Researcher: The target is an ArnR1-like winged helix-turn-helix domain-containing protein: MEKEDEVRKYLLRKIYKLGAWGKHHVCESNLPKGFPSHLCSLVKDVAHDLKKEGLLVCRPSGHDSQWYLNRNKLKEIEQIIKEFLSK

The starting nanobody, numbered sequentially along its chain, is: QVQLQESGGGLVQAGGSLRLSCTTSGFSDDIEVVSWFRQAPGEEREFVGAILVLIGITDYADSVKGRFTISRDNAKNTFYLQMNSLKTEDTAVYYCAAAKLFYSRDADAYDYWGQGTQVTVSS

Here is the predicted structure of the unmutated complex.
Amino acid sequence: MEKEDEVRKYLLRKIYKLGAWGKHHVCESNLPKGFPSHLCSLVKDVAHDLKKEGLLVCRPSGHDSQWYLNRNKLKEIEQIIKEFLSK
Amino acid sequence: QVQLQESGGGLVQAGGSLRLSCTTSGFSDDIEVVSWFRQAPGEEREFVGAILVLIGITDYADSVKGRFTISRDNAKNTFYLQMNSLKTEDTAVYYCAAAKLFYSRDADAYDYWGQGTQVTVSS
């Protein structure tokens, strides 16, 4: 539970740092990149939770889905990241 | 300005335990990972384990899994490597390292390194 919440915020911050707002995106196969390999399944699950909550968008694209931040949720996303990084 | 300094190395009998410390200074909010590596004579540096600084998740090389544990103190200035059930094969110079960008087991990904501390395991 707390582990999932930490990975959730960490993933959101990672995508934010990449500047992935639509024109830029992260391929689904690359979502776990930069995490220890044993977290691969959890990272993908967390991405789908973030999509369900409306913070990420997933656009199907041939063989690999494209993931990016929901521009309409910019303030909420930035607040989450701010609170995650503050003590 | 980021500095890492290992301490706690020494001579220990096989089956024993030892705790290494990695004291940090000048860390910024953009340090993503702290890792331990080791290098035995005549060998390349080998990944031992890592901790993702922001979320505390750890990962370990198969050769040490179950025997070694990485942790961080409450003041967040020191990372520890607790080494239990030591074997003669664990003899090496141990280094702590930090990276800004992302987690990796590859030593070339690490921006900052300590000078190392010798661990010698006698039979």

Modeller: All structures and outcomes here are computed predictions, with no experiment to confirm them.

Researcher: The first step is Ile57→Trp + Asp59→His, in the binder's CDR2 loop. What happens?

Modeller: Computed binding goes down, so the starting design remains the running best. Ile57 lies against target Lys3 and Leu39, and Asp59 against target Pro36 and His38. Two rings may crowd this patch, but the variant cannot be placed reliably, so its contacts are unknown.

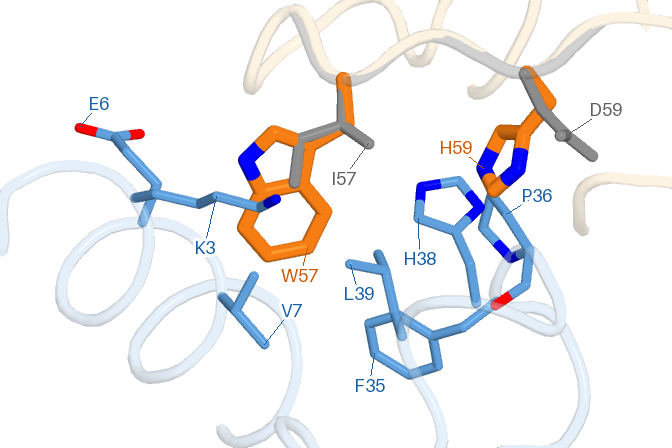
Ile57→Trp + Asp59→His overlaid on the earlier pose near target Lys3, Pro36, His38 and Leu39, with old side chains gray, new ones orange and target residues blue. These views use one predicted model apiece and draw its polar contacts as dashes; the discussion ignores those that don't recur across predictions.

Researcher: What about Ile57→Asp + Tyr103→Ile, which also reaches into CDR3?

Modeller: It is predicted to bind far worse than the running best. Binder Tyr103 normally covers the target loop of Gly34, Phe35 and Pro36. Isoleucine lacks its flat ring, while aspartate puts a charge near the target's nonpolar Leu39. Either could hurt, and no dependable complex emerges.

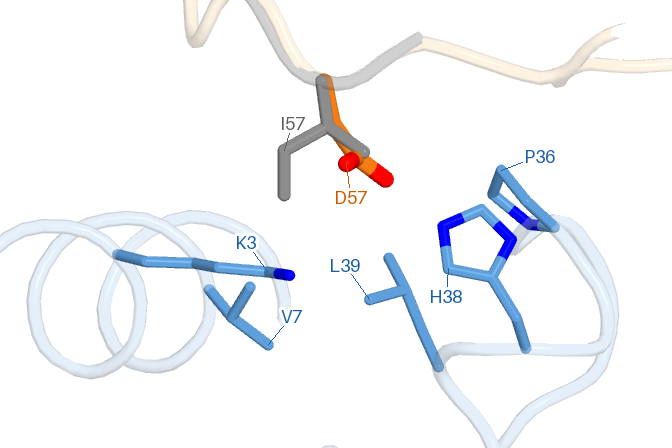
Ile57→Asp overlaid on the earlier pose near target Lys3, Val7 and Leu39.

Researcher: How does Glu32→Tyr + Tyr103→Thr fare?

Modeller: Predicted affinity is much lower. Glu32, in CDR1, hydrogen-bonds to target Tyr10 and forms salt bridges with Arg13 and Lys17 along the same helix. A neutral tyrosine cannot replace that charge pairing, and threonine offers the target loop much less surface. The new arrangement is uncertain, and the two effects cannot be separated.

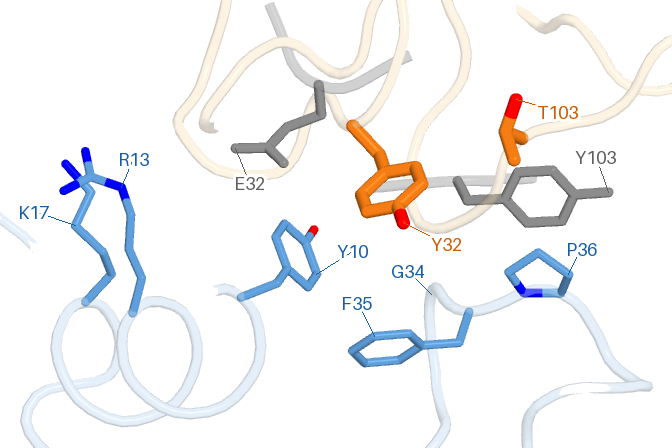
Glu32→Tyr + Tyr103→Thr with target Tyr10, Arg13, Lys17 and Gly34 to Pro36.

Researcher: And Asp29→Ser + Leu54→Ile?

Modeller: That underperforms in silico. Asp29, in CDR1, only grazes target Arg13, whereas Leu54, in CDR2, nestles among target Tyr10, Arg13, Phe84 and Leu85. Isoleucine is similarly hydrophobic but branches closer to the backbone, so shape may matter here. With the variant's position unresolved, I cannot rule out the serine.

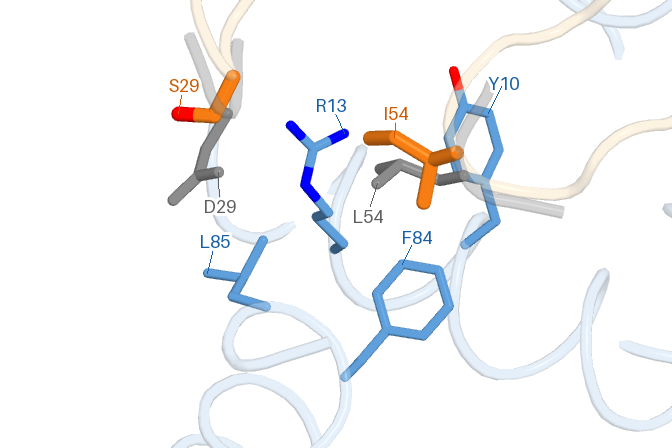
Asp29→Ser + Leu54→Ile with target Tyr10, Arg13, Phe84 and Leu85.

Researcher: What does Asp29→Trp + Leu54→Glu + Ile55→Tyr do?

Modeller: It is expected to reduce affinity. Binder Ile55 touches target Glu6, Tyr10 and Phe84, sharing the two aromatic rings with Leu54. Glutamate might pair with target Arg13, but its charge probably suits the surrounding hydrophobic surface poorly. The other swaps add bulk, with no trustworthy placement to show where it goes.

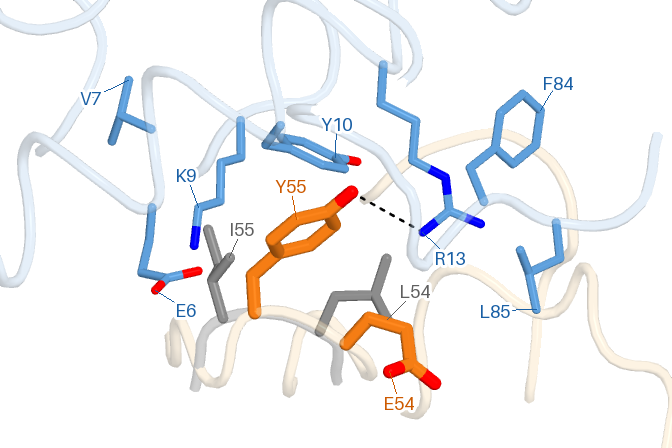
Leu54→Glu + Ile55→Tyr with target Glu6, Tyr10, Arg13, Phe84 and Leu85.

Researcher: Next comes Leu52→Asp + Tyr103→Arg.

Modeller: Computed binding drops sharply. Leu52, in CDR2, and Tyr103 both rest on target Pro36. Proline's nonpolar ring offers no partner for a charge, so surrounding it with two charged side chains plausibly costs packing, though the new contacts cannot be read.

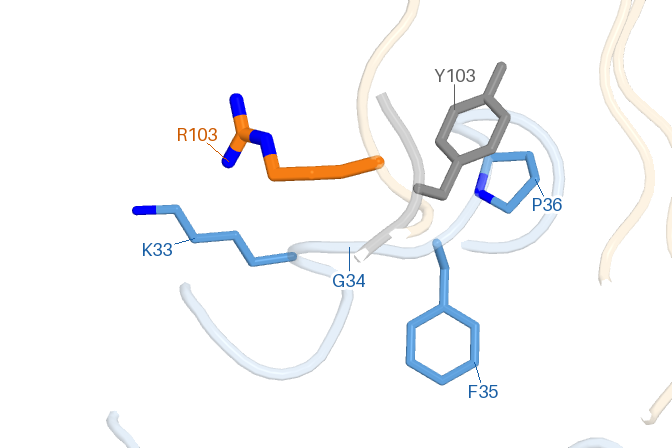
Tyr103→Arg overlaid on the earlier pose near target Lys33 to Pro36.

Researcher: What comes of Glu32→Met + Ile55→Lys + Tyr103→Val?

Modeller: It underperforms by a wide margin in silico. Methionine cannot keep Glu32's salt bridges, and valine lacks Tyr103's ring. Lysine could in principle reach target Glu6, but no settled structure supports that. Three contact points change at once, so none takes the blame alone.

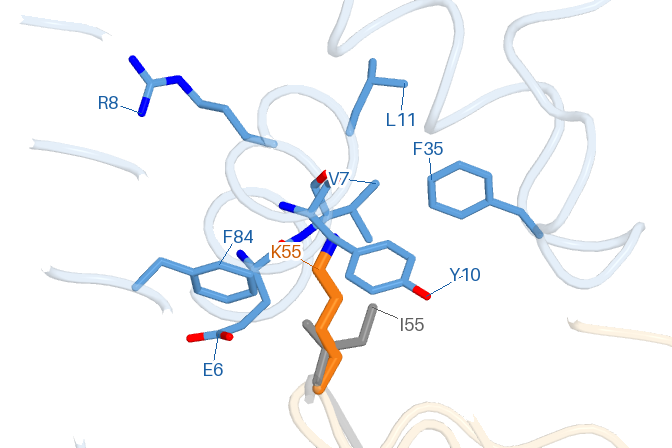
Ile55→Lys overlaid on the earlier pose near target Glu6, Tyr10 and Phe84.

Researcher: How about Ala99→Ser + Ser104→Thr, both in CDR3?

Modeller: This is predicted to bind better, and it becomes the running best, with both swaps carried forward. Neither position holds a steady contact with the target before or after, so contacts do not explain the gain. The added hydroxyl and methyl groups might influence the shape of the loop carrying Tyr103.

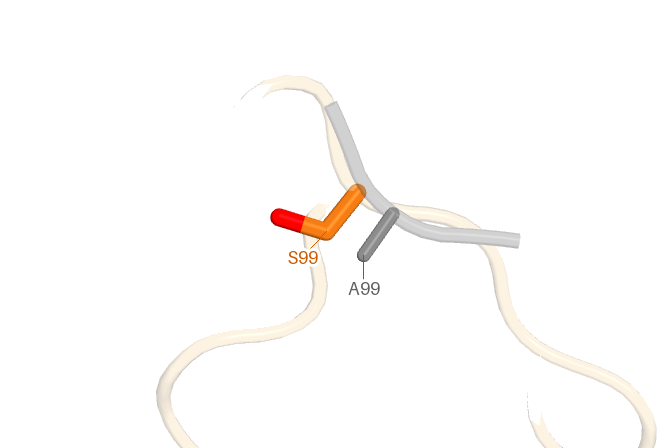
Ala99→Ser, with no target residue close enough to be drawn.

Researcher: On that background, what does Ile55→Arg + Ile57→Thr + Asp59→Asn give?

Modeller: Predicted affinity is far lower, so the running best stays. These CDR2 residues span the target from Tyr10 and Phe84 across to Pro36 and Leu39. Replacing both isoleucines with more polar residues probably weakens the hydrophobic contact, and asparagine also removes a charge. How the variant would sit is unclear.

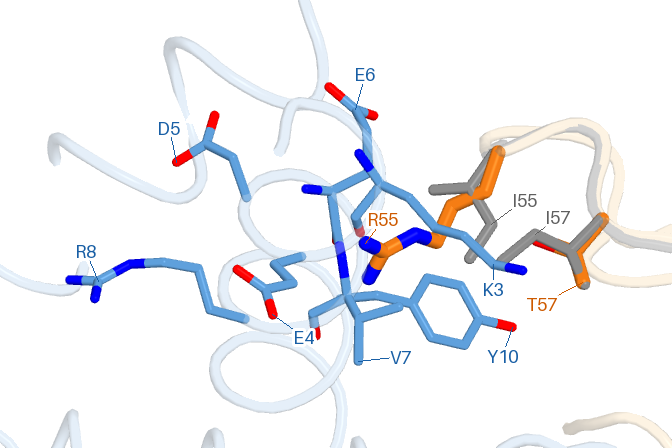
Ile55→Arg + Ile57→Thr overlaid on the earlier pose near target Lys3, Glu6, Val7 and Tyr10.

Researcher: And Ile55→Tyr + Ile57→Val?

Modeller: The pair is expected to reduce affinity greatly. Tyrosine may be too large for Ile55's place beside target Tyr10 and Phe84, while valine has one carbon fewer to offer target Leu39. Without a reliable structure this is inference, but fit seems to matter even when no charge changes.

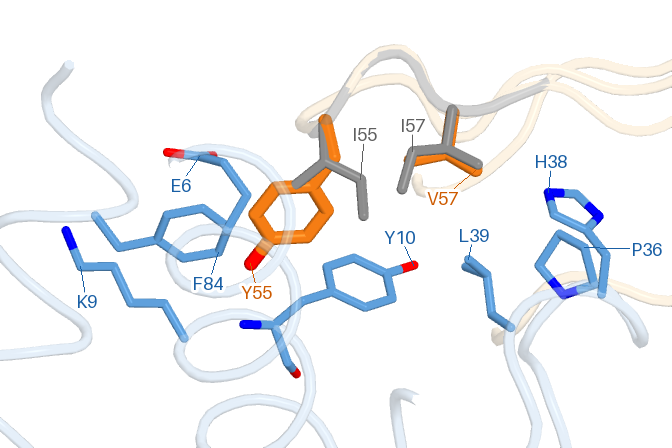
Ile55→Tyr + Ile57→Val overlaid on the earlier pose near target Glu6, Tyr10, Leu39 and Phe84.

Researcher: What is the effect of Asp30→Leu + Tyr103→Ala?

Modeller: Computed binding falls steeply. Asp30, in CDR1, merely brushes target Arg13. In the running best, Tyr103 covers target Gly34 to Pro36 and makes a backbone-to-backbone hydrogen bond with Gly34. Alanine retains the atoms for that bond, so the missing ring is the likelier cause, though the swap is not isolated and the new geometry is uncertain.

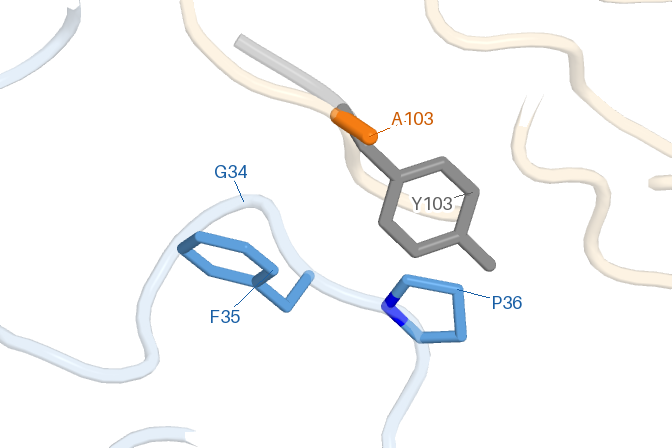
Tyr103→Ala with target Gly34, Phe35 and Pro36.

Researcher: Where does Leu52→Ile + Lys100→Glu + Leu101→Gly lead?

Modeller: It outperforms the running best in silico, and all three swaps are kept. Ile52 retains leucine's contact with target Pro36 and adds Tyr10. Binder Phe102, itself unchanged, trades target Leu18 for Tyr10, so more of the binder gathers around that ring.

In CDR3, position 100 only skims target Lys17 before and after, though glutamate could turn repulsion into attraction. Position 101 has no lasting contact either way, but glycine may let neighbouring Phe102 shift. Any of the three could contribute.

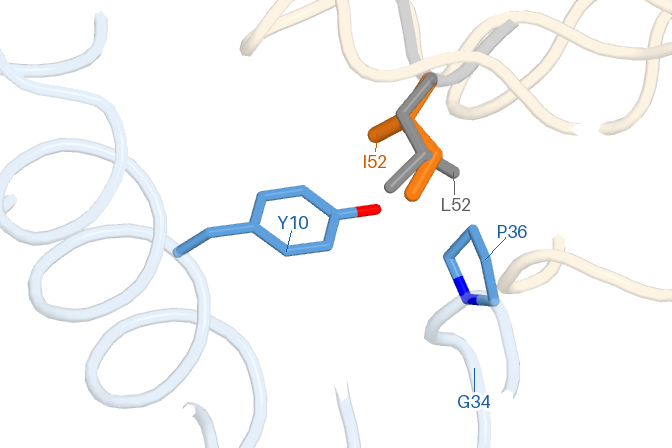
Leu52→Ile with target Tyr10, Gly34 and Pro36.

Researcher: The next step is Leu54→Asp + Tyr103→Asn.

Modeller: That is predicted to bind much worse. Leu54 meets the target's helices at Tyr10, Arg13, Phe84 and Leu85, while Tyr103 covers its loop. Short polar side chains probably fill neither site well, and no clear binding arrangement is found.

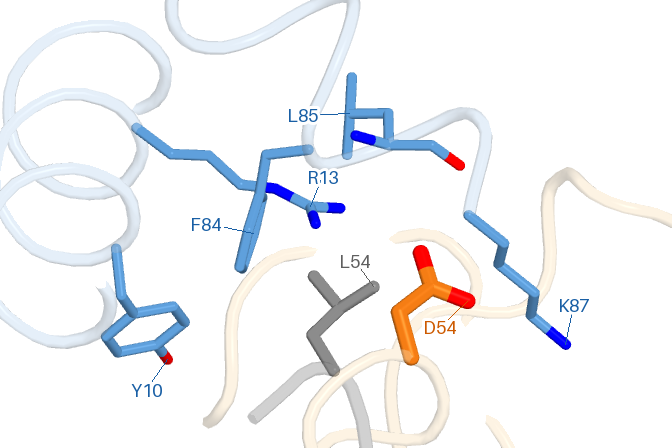
Leu54→Asp with target Tyr10, Arg13, Phe84 and Leu85.

Researcher: What about Asp59→Gln + Phe102→Asn?

Modeller: Predicted affinity is far lower. In the running best, Asp59 touches target Pro36, and Phe102 leans on target Tyr10 and Lys14. A phenyl ring suits both an aromatic neighbour and lysine's hydrocarbon stem, which asparagine would struggle to match. The variant's contacts are undetermined, and glutamine may share responsibility.

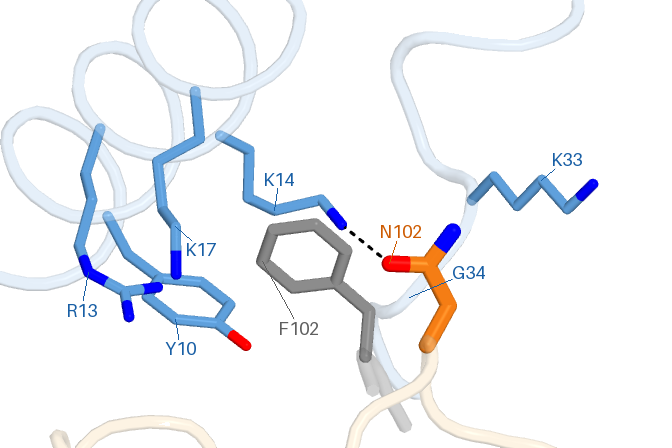
Phe102→Asn with target residues including Tyr10, Lys14 and Lys17.

Researcher: How does Asp29→Leu + Glu32→Asp + Tyr103→Arg compare?

Modeller: It underperforms heavily in silico. Aspartate keeps Glu32's charge but is one carbon shorter, perhaps too short to reach target Tyr10, Arg13 and Lys17 together. However, Tyr103's ring also disappears, and leucine replaces the acid near target Arg13. With no convincing complex, this does not establish that length matters.

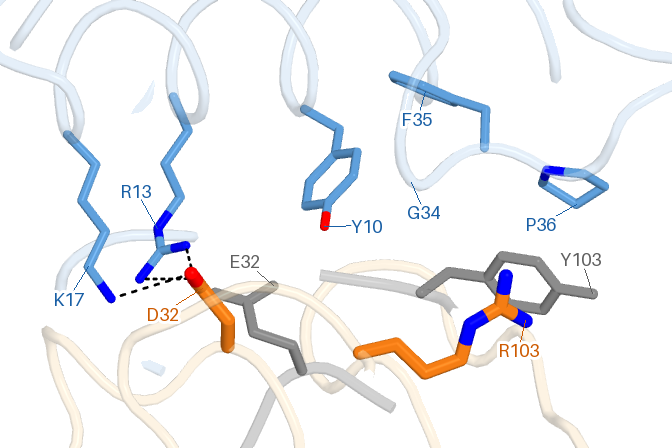
Glu32→Asp + Tyr103→Arg with target Tyr10, Arg13, Lys17 and Gly34 to Pro36.

Researcher: And Val34→Ile + Asp108→Gly, in CDR1 and CDR3?

Modeller: Computed binding goes up, and both swaps join the running best. Neither binder position touches the target consistently, before or after, and Ile52 loses its contact with target Pro36. The contacts therefore leave the gain unexplained, although altered packing or flexibility within the nanobody is possible.

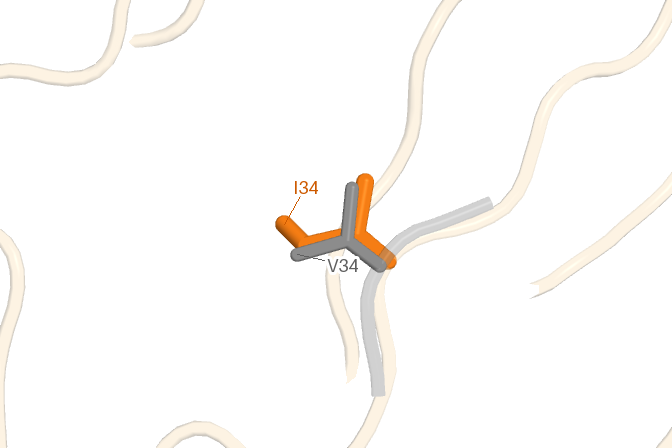
Binder Val34→Ile, with no target residue near enough to be drawn.

Researcher: What happens with Ile55→His + Asp59→Tyr?

Modeller: It is expected to reduce affinity sharply, leaving the running best unchanged. Histidine brings a polar ring to where Ile55 meets target Glu6, Tyr10 and Phe84, and tyrosine adds bulk beside target Pro36. Either might disturb CDR2's fit, but the variant's placement is too doubtful to tell.

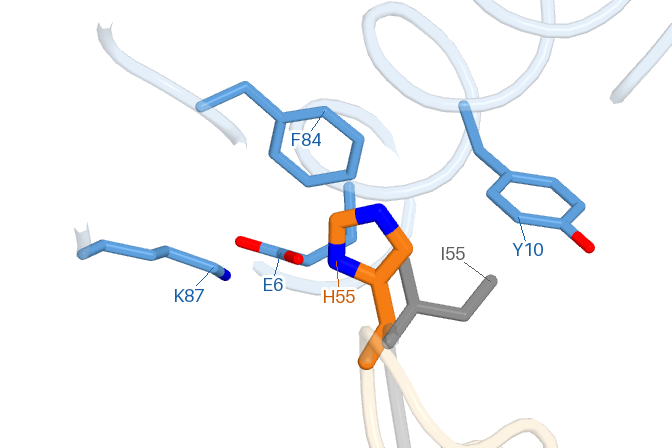
Ile55→His overlaid on the earlier pose near target Glu6, Tyr10, Phe84 and Lys87.

Researcher: Which design is best overall?

Modeller: The one carrying Val34→Ile + Leu52→Ile + Ala99→Ser + Lys100→Glu + Leu101→Gly + Ser104→Thr + Asp108→Gly. It is predicted to bind far better than the start, with moderate confidence in the modelled interface.

Its sequence is: QVQLQESGGGLVQAGGSLRLSCTTSGFSDDIEVISWFRQAPGEEREFVGAIIVLIGITDYADSVKGRFTISRDNAKNTFYLQMNSLKTEDTAVYYCAASEGFYTRDAGAYDYWGQGTQVTVSS

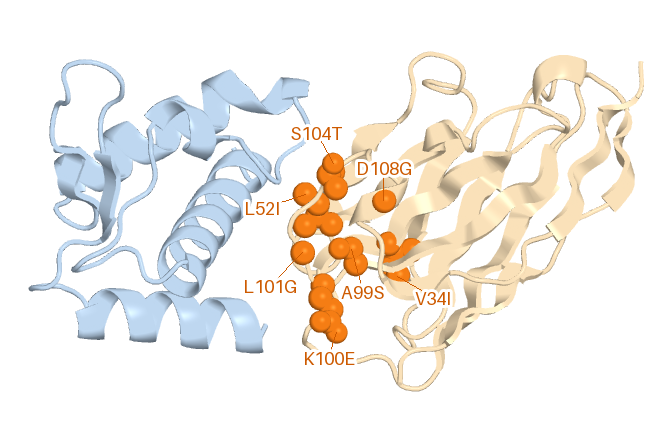
The final complex, with the target pale blue, the binder pale orange and side chains that differ from the start as orange spheres.

Researcher: So what does this target want from a binder?

Modeller: The predictions favor hydrophobic side chains around target Tyr10. Binder Ile52, Leu54, Ile55 and Phe102 all meet that ring, with Leu54 and Ile55 also reaching target Phe84. Beside them, the favored design keeps an acid, Glu32, which hydrogen-bonds to Tyr10 and pairs with target Arg13 and Lys17.

At the target's loop, they favor aromatic Tyr103 across Gly34, Phe35 and Pro36, supported by aliphatic Ile57 against Pro36 and Leu39, and small Asp59 beside Pro36. Every variant that replaces Tyr103 is predicted to bind far worse, although each carries other swaps too.

They argue against putting charged or small polar residues into the hydrophobic positions, placing rings at binder positions 55, 57 and 59, or giving up Glu32. Since swaps always come in groups, these preferences are inferred. The computed gains come from combinations that preserve the main contacts, change position 52 only conservatively, and otherwise adjust loop residues that touch the target little or not at all.